How does a small protein grip a loop that offers both greasy aromatic rings and polar backbone groups? The rings need nonpolar cover, while the backbone needs hydrogen-bond partners to replace any water pushed aside. That is the problem facing a 63-residue minibinder against peptide methionine sulfoxide reductase MsrB. All the structures and binding effects described here are computed, with none measured.

The target sequence is: MKPNYILLLDFAAVFSYLSFVTGSAAQSGAHTPQNTPAVSGKTWHGSTLPDKEELKAKLSPLQFAVTQHDETEPPFKNEYWDNKQPGIYVDIVSGEPLFSSTHKYDSGTGWPSFYQPLAAGHIVEKEDRGLFFTRTEVRGRLADSHLGHVFSDGPPPTGLRYCINSAALRFIPADALDKECYGELLYLFDQ

The starting binder is: MTDMLRAFIEGYKYYPDGQLLPEGQELFRRVQEYFLNANEDAEELEEELKPQVEAFLREVDRV

Folding the sequences together gives this model.
């Protein structure tokens, strides 16, 4: 069947997928917060990160409120909750690749949902202790943008649901990756 | 108001399970007791519980 053939003939793409899936199979039980906050001061492409004043001028009020003040956009009324186009989602502030359409699924919540990040090292997970709940907040590594939260009620293979605000993301279609200087990520869309 | 407390109880099973703090578990227990208690104390208890349930529900709606 196709899995055995894929391992033999499309090794690079299958290896990347299988490594991701195999690593995810070890995630039974607790989901622990990961990574230290980013301190680079740089965007993904090497420029200096905008300061708060520049962000206010560059971002919409909602994008600023979500990324800088940890606010939540409306469900079902945001740019990407129902986006099914192939491509990647980068941090709206830093351009850091955060999520892939290949990991996106319809959770029914009205926010974009992913069962894993594009790369674990591109996000930071922090405990978010509220009055009644403790949750795991997800932030972008480079810009320290609030993205959303991760839950353990997600689908296979990870069992995780990364519930993310569209206002923290910019979508790059797969056919624009090379033009946008994300050509190293084209492998995500190989057959 | 009672409708909000009933909706809270009916929705409890859908809240993030296993991550609920003791304060959230206690709020659930107290709202259950509100529905089981005699009416003499119901108004005072409802007014005490209302702001806590409202805060709980606001917390549920965050991403």
């Amino acid at each position: 069947m196709k899995p055995n053939y894929i391992l033999l003939l499309d090794f690079a793409a299958v290896f990347s997928y299988l490594s991701f899936v195999t690593g995810s199979a070890a995630q039974s039980g607790a989901h622990t917060p990961q990574n230290t906050p980013a301190v680079s001061g740089k965007t993904w492409h090497g420029s200096t990160l905008p300061d708060k004043e520049e962000l206010k001028a560059k971002l919409s009020p909602l994008q600023f409120a979500v990324t800088q003040h940890d606010e939540t956009e409306p469900p079902f009324k945001n740019e990407y909750w129902d986006n099914k186009q192939p491509g990647i989602y980068v941090d709206i502030v830093s351009g850091e690749p955060l999520f892939s359409s290949t990991h996106k699924y319809d959770s029914g919540t009205g926010w974009p949902s992913f069962y894993q990040p594009l790369a674990a090292g591109h996000i930071v997970e922090k405990e978010d202790r509220g009055l009644f709940f403790t949750r795991t907040e997800v932030r972008g590594r480079l810009a320290d943008s609030h993205l959303g939260h991760v839950f353990s009620d997600g689908p296979p293979p990870t069992g995780l649901r990364y519930c993310i605000n569209s206002a923290a993301l910019r979508f790059i279609p797969a056919d624009a990756l090379d033009k946008e200087c994300y050509g190293e990520l084209l492998y995500l869309f190989d057959q | 108001m009672t409708d909000m407390l009933r909706a809270f109880i009916e929705g409890y099973k859908y809240y993030p399970d296993g991550q609920l703090l003791p304060e959230g578990q206690e709020l659930f227990r107290r709202v259950q007791e509100y529905f089981l208690n005699a009416n003499e104390d119901a108004e005072e208890l409802e007014e005490e519980l209302k702001p806590q349930v409202e805060a709980f529900l606001r917390e549920v709606d965050r991403v």

At the outset, the binder's Leu21, Phe56 and Glu59 gather around the target loop carrying Phe132 and Phe133. The binder's last residue, Val63, rests against target Thr72, Trp111, Cys163 and Ile164. Every mutation below is in the binder, and each variant is made from and compared with the working design, the best one so far.

With alanine in place of Leu20 and asparagine in place of Leu27, the modelled interaction gets weaker. Leu20, in a binder loop, lies against target Phe133, and Leu27, in helix 2, against target Phe132. The variant has no reliable predicted placement, but a shorter side chain and a polar one plausibly cover those rings less well.

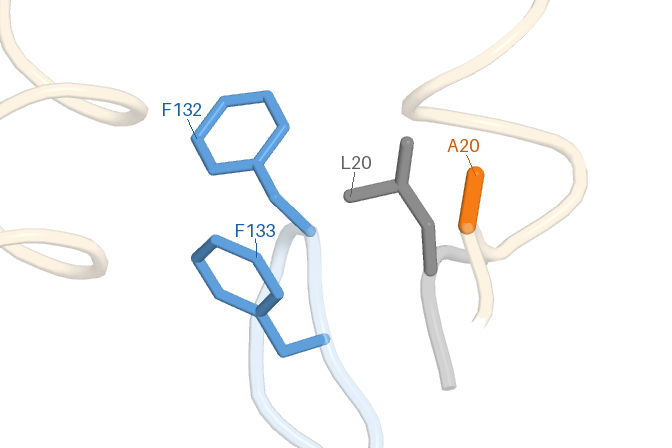
Alanine in place of Leu20 near target Phe132 and Phe133, overlaid on the earlier pose, with the old side chain gray, the new one orange and target residues blue. Only one of the repeated predictions is pictured each time, with dashes for its possible hydrogen bonds; the text goes by what most predictions agree on, which may be fewer bonds.

Isoleucine in place of Leu20 and threonine in place of Gly24 leave the modelled interaction about as strong as before. The binder shifts, and Thr24 in helix 2 meets target Phe132 and hydrogen-bonds to its backbone. However, Ile20 only grazes the target's rings, and binder Leu27 loses its packing. Gains and losses may cancel, and neither mutation is kept.

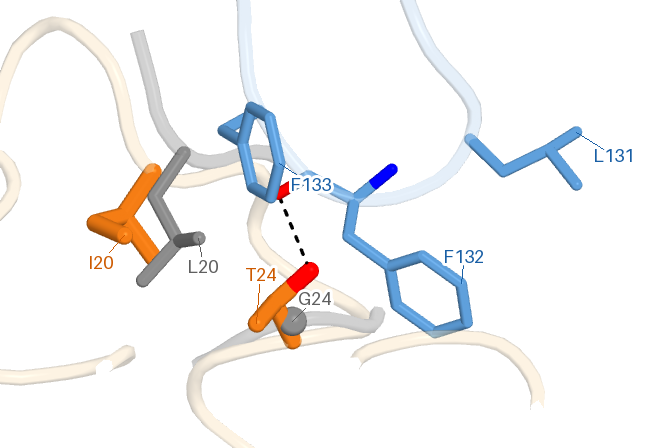
Threonine in place of Gly24 and isoleucine in place of Leu20, beside target Leu131, Phe132 and Phe133.

Aspartate in place of Glu59, together with histidine in place of Val63, makes the modelled interaction much weaker. From helix 3, Glu59 hydrogen-bonds to the backbone of target Leu131, Phe132 and Phe133. Aspartate keeps the charge but may fall short, and histidine may fit poorly beside target Trp111. Without a dependable structure, both explanations remain guesses.

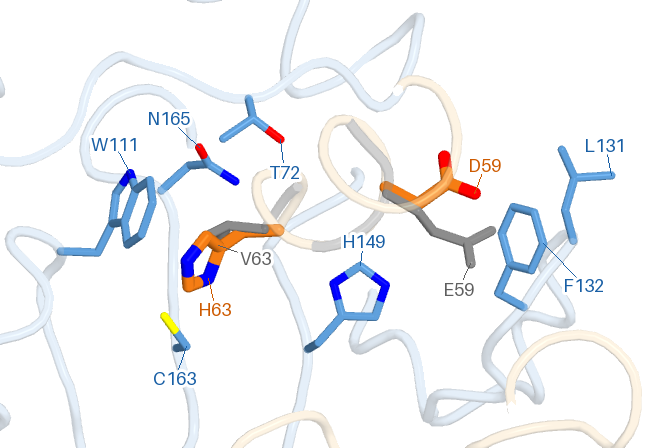
Histidine in place of Val63 and aspartate in place of Glu59, with target Trp111, Leu131 and Phe132.

Threonine in place of Leu21 and alanine in place of Val63 produce little change in the modelled interaction. Thr21 stays against the target loop and adds hydrogen bonds to its backbone at Leu131 and Phe132. The smaller Ala63 packs only against target Trp111, while a shift brings helix 1 onto target Phe11 and Tyr17. These changes may offset one another, and the starting binder remains the working design.

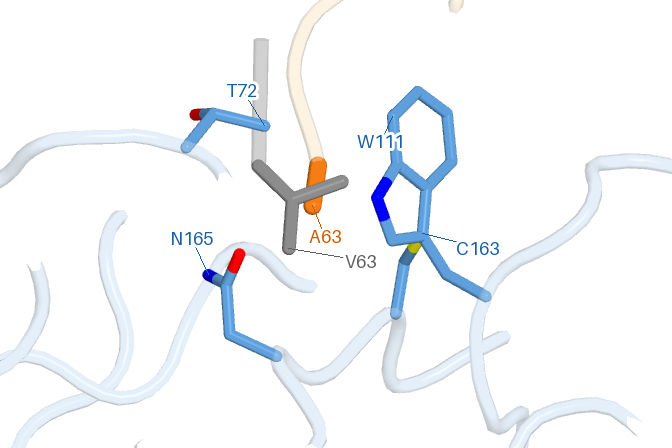
Alanine in place of Val63, among target Thr72, Trp111, Cys163 and Asn165.

Given serine in place of Leu21 and leucine in place of Glu59, the modelled interaction becomes far weaker. No clear binding arrangement emerges. Serine offers little of the surface that Leu21 lays against target Arg129, Phe132 and Phe133, and a leucine side chain cannot make glutamate's hydrogen bonds, so either loss could matter.

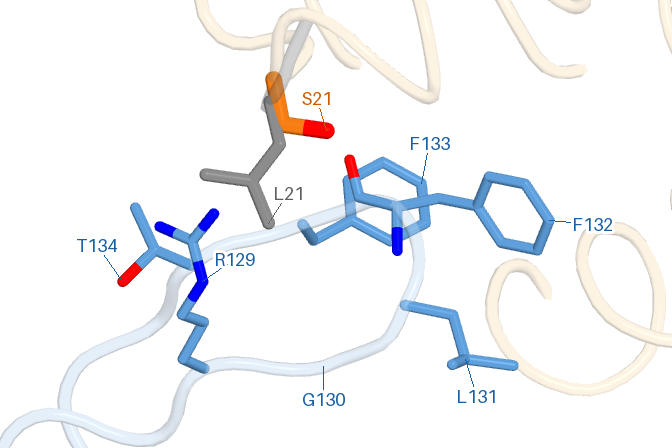
Serine in place of Leu21, alongside the target stretch from Arg129 to Thr134.

Phenylalanine in place of Leu21 and leucine in place of Val63 weaken the modelled interaction. Both positions stay hydrophobic, so shape may be the difficulty: a broad ring beside the target loop, or a longer, differently branched side chain beside target Trp111. The variant's placement is too uncertain to tell.

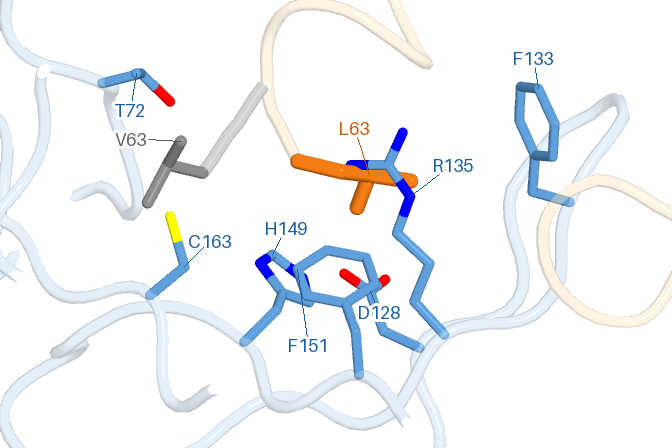
Leucine in place of Val63, near target Thr72, Arg135, His149 and Phe151.

A variant with methionine in place of Phe56 and glutamine in place of Glu59 has a much weaker modelled interaction. Phe56 normally sets its ring against target Phe132 and Phe133. These helix 3 mutations remove both that ring and a charge suited to backbone NH groups. Either could be responsible, and there is no trustworthy structure to inspect.

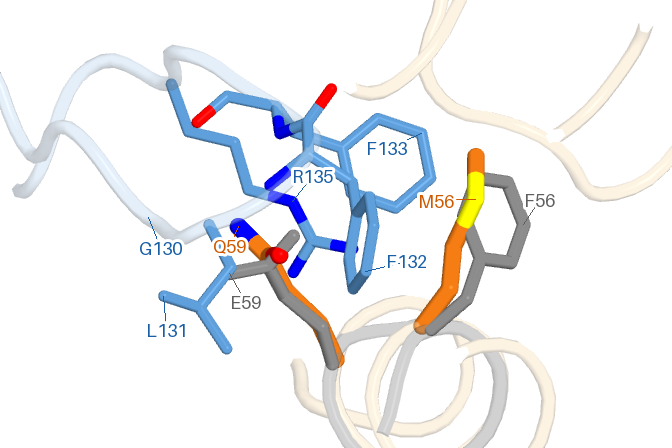
Glutamine in place of Glu59 and methionine in place of Phe56, with target Phe132, Phe133 and Arg135.

Pairing leucine in place of Gln19 with glutamine in place of Glu59 also leaves the modelled interaction far weaker, and the binder's position unresolved. Gln19, a loop residue, hydrogen-bonds to target Thr134 through its backbone, which leucine could in principle still do. Suspicion therefore falls on the lost glutamate, though it is not changed alone.

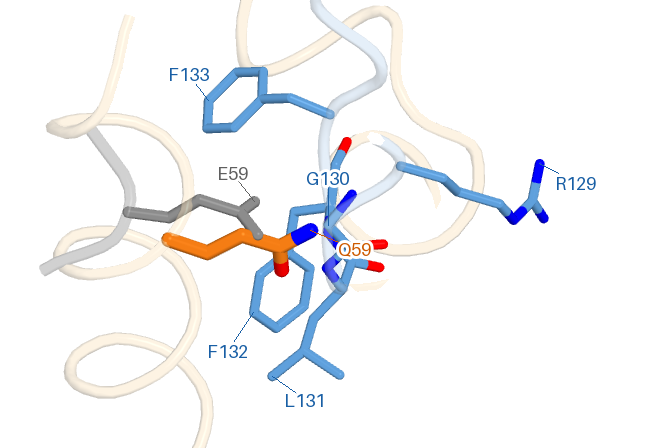
Glutamine in place of Glu59, beside the target stretch from Arg129 to Phe133.

With glutamate in place of Leu5 and phenylalanine in place of Tyr12, the modelled interaction gets much stronger. Neither original helix 1 residue touches the target consistently, nor does Glu5, but Phe12 now meets target Leu9. The binder shifts, bringing its Tyr14 against target Phe133 and Arg135 and giving its Gln19 another hydrogen bond to target Thr134, while its Leu20 loosens. Dropping tyrosine's hydroxyl may suit a nonpolar neighbor, although neither mutation can be credited separately. Both enter the working design.

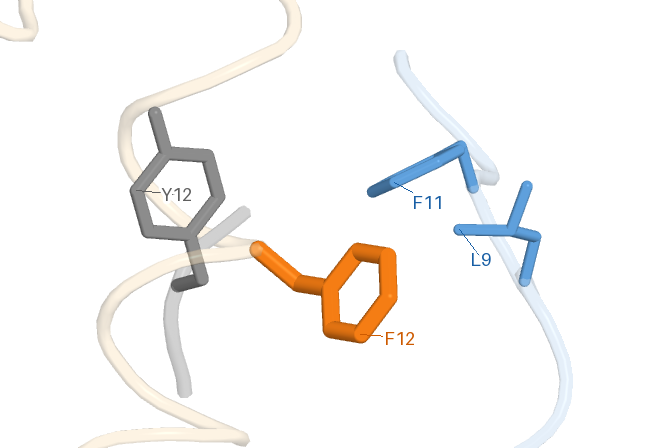
Phenylalanine in place of Tyr12, near target Leu9 and Phe11.

Glutamate in place of Ala55 and alanine in place of Val63 weaken the modelled interaction sharply. Ala63 retains target Thr72 and Trp111 but no longer reaches target Cys163, Ile164 or Asn165. Glu55, in helix 3, puts a charged side chain against the target's nonpolar Leu131 and Phe132. Since Ala63 is tolerated in an earlier variant, the cost may come from Glu55 or from the changed context.

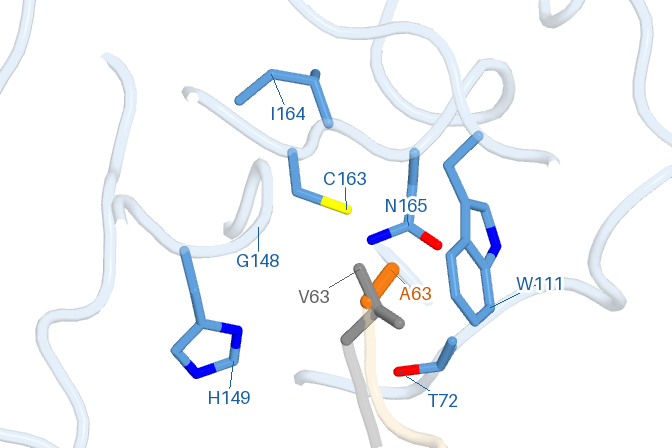
Alanine in place of Val63, with target Thr72, Trp111, Cys163 and Ile164.

Leucine in place of Phe56, combined with glutamate in place of Val60, gives a far weaker modelled interaction. Both original residues cover target Phe133, and Phe56 also covers target Phe132. The variant cannot be placed with confidence, but less aromatic surface and an added charge probably make a poor seat for those rings.

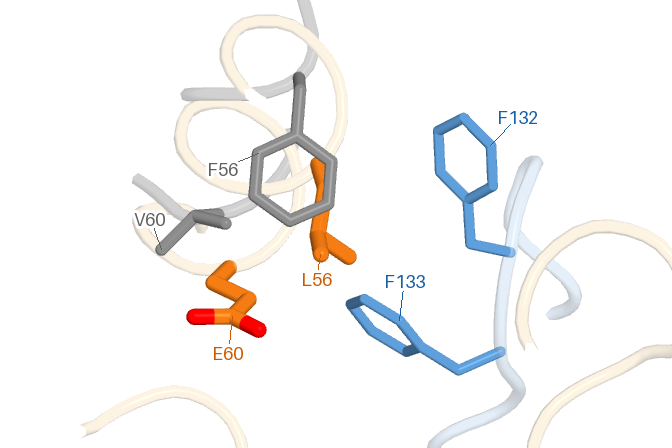
Leucine in place of Phe56 and glutamate in place of Val60, beside target Phe132 and Phe133.

When the binder carries isoleucine in place of Leu21 and tryptophan in place of Leu36, the modelled interaction weakens. Ile21 keeps the backbone hydrogen bond to target Phe132 and meets target Leu131, but gives up packing on target Arg129, Phe133 and Thr134. Branching closer to the backbone may fit less well here, without the hydrogen bonds that threonine adds. In helix 2, Trp36 only brushes the target, as the leucine does.

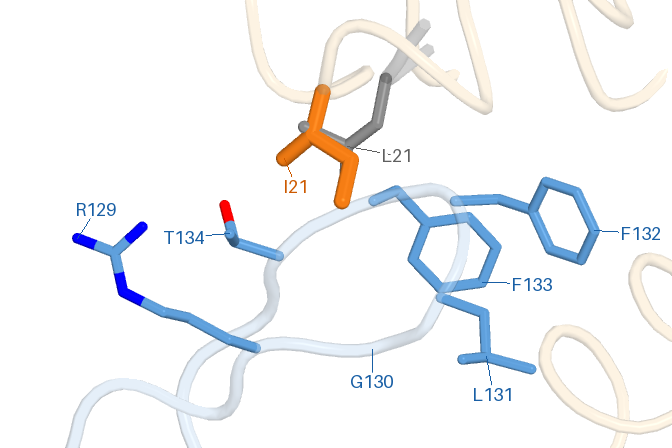
Isoleucine in place of Leu21, along the target stretch from Arg129 to Thr134.

Tyrosine in place of Phe56 and asparagine in place of Val63 yield a weaker modelled interaction. Tyr56 still covers target Phe132 and Phe133. Asn63 adds side-chain hydrogen bonds to target Thr72 and Asn165 but loses target Ile164, and as the binder shifts, its Gln19 and Glu23 lose contacts too. The new polar groups may not repay the cost of leaving water.

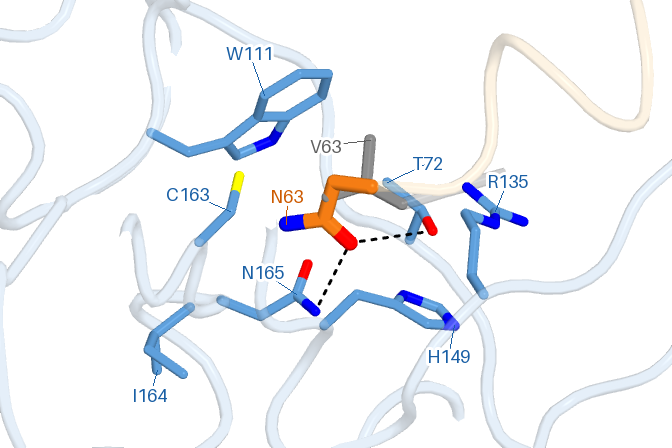
Asparagine in place of Val63, among target Thr72, Trp111, Cys163 and Asn165.

Lysine in place of Leu21 and valine in place of Leu36 make the modelled interaction much weaker. Lys21 hydrogen-bonds to the backbone of target Gly130 and still lies against the target's rings, but loses target Arg129 and Thr134. Its positive charge may be unwelcome near that arginine. Binder Tyr14, Gln19 and Glu23 also lose contacts, and Val36 makes no lasting one.

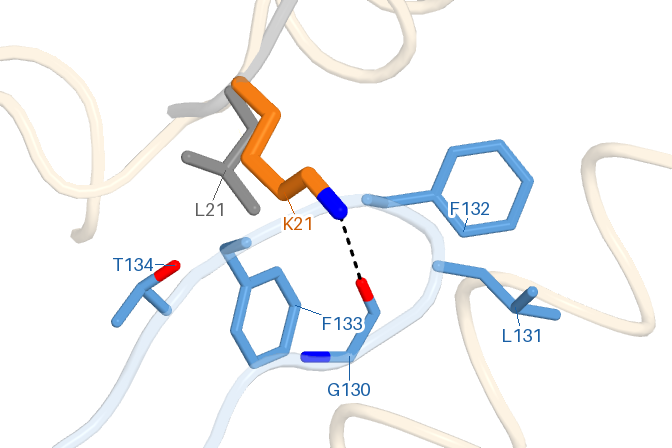
Lysine in place of Leu21, along the target stretch from Gly130 to Thr134.

Glutamine in place of Asp17 and isoleucine in place of Val63 strengthen the modelled interaction. In helix 1, Gln17 only skims the target near Ser152, much as the aspartate does. Ile63 stays against target Trp111, Cys163 and Asn165, loses packing on target Thr72 and Ile164, and trades a backbone hydrogen bond from target Asn165 to His149. Its extra carbon may fill the site better, but the contacts do not clearly explain the gain. The working design takes on both mutations.

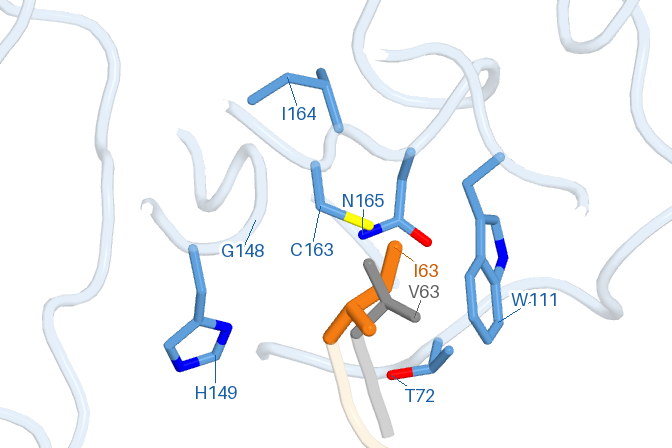
Isoleucine in place of Val63, with target Trp111, His149, Cys163 and Asn165.

With valine in place of Leu20 and glycine in place of Glu59, the modelled interaction gets far weaker. Position 20 makes only glancing contact either way. Gly59 keeps a backbone hydrogen bond to target Arg135, but loses glutamate's packing and its hydrogen bonds to target Leu131 and Phe132. That loss is the likelier cause, and glycine may also loosen helix 3.

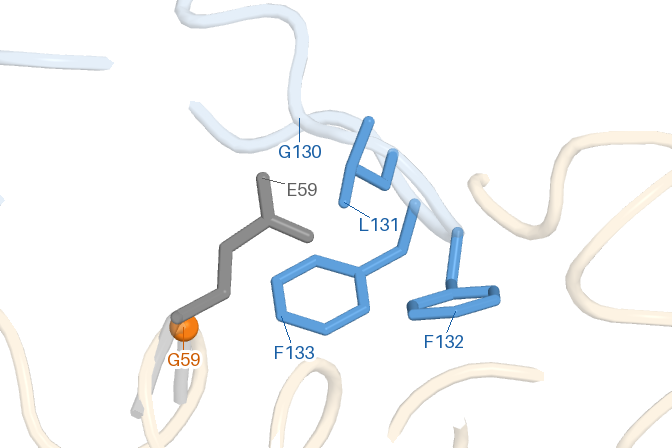
Glycine in place of Glu59, beside the target stretch from Gly130 to Phe133.

Phenylalanine in place of Tyr15, along with lysine in place of Pro16, makes the modelled interaction stronger. Both original helix 1 residues hardly reach the target, and Lys16 merely brushes target Tyr17. Binder Phe15, however, settles against target Leu18, joined by binder Phe28, while binder Phe8 meets target Val14 and Phe15. This broader nonpolar patch may explain the gain, as may the parting of two positive charges, binder Lys13 and target Arg161. Either mutation could contribute, and both are kept.

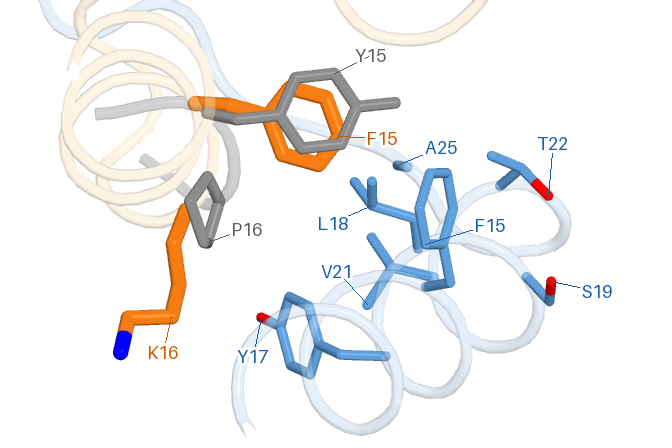
Phenylalanine in place of Tyr15 and lysine in place of Pro16, near target Tyr17, Leu18 and Val21.

Tryptophan in place of Phe56 and valine in place of Glu59 greatly weaken the modelled interaction. Trp56 still meets target Phe132 and Phe133, but Val59 touches only the latter and makes none of glutamate's hydrogen bonds. The binder shifts, and its Arg62 loses a salt bridge to target Asp128. The missing glutamate again looks the more probable cause.

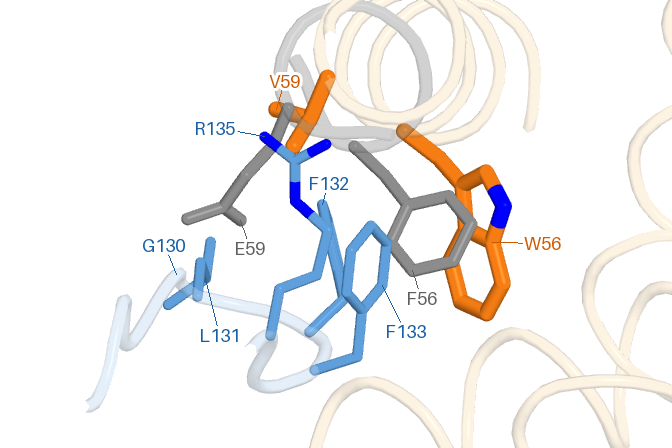
Valine in place of Glu59 and tryptophan in place of Phe56, with target Phe132, Phe133 and Arg135.

The best design overall carries Glu5, Phe12, Phe15, Lys16, Gln17 and Ile63 as its new residues. Its modelled interaction is much stronger than the starting binder's, and its interface is predicted with confidence.

Its sequence is: MTDMERAFIEGFKYFKQGQLLPEGQELFRRVQEYFLNANEDAEELEEELKPQVEAFLREVDRI

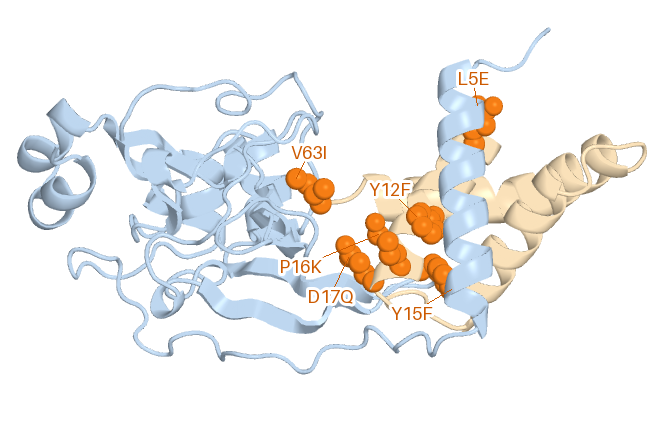
The whole final complex, with the target pale blue, the binder pale orange and the side chains that differ from the start as orange spheres.

The predictions favor a binder that serves both sides of the target loop's chemistry. Binder Leu21, Leu27, Ala55, Phe56 and Val60 give target Phe132 and Phe133 nonpolar cover, helped by the ring of binder Tyr14, while binder Gln19, Leu21 and Glu59 hydrogen-bond to the loop's backbone. Glutamate's reach and charge seem especially valuable at position 59: every variant lacking it is predicted to bind far more weakly, though each carries a second mutation. At binder position 63, the models prefer isoleucine or valine against target Trp111 and Cys163. They also favor phenylalanines at binder positions 8, 12 and 15, facing the greasy target helix from Phe11 to Leu18.

Within the limits of paired mutations, the predictions argue against replacing binder Glu59 or Phe56, putting a charge at binder position 21, 55 or 60, or ending the chain with a polar side chain.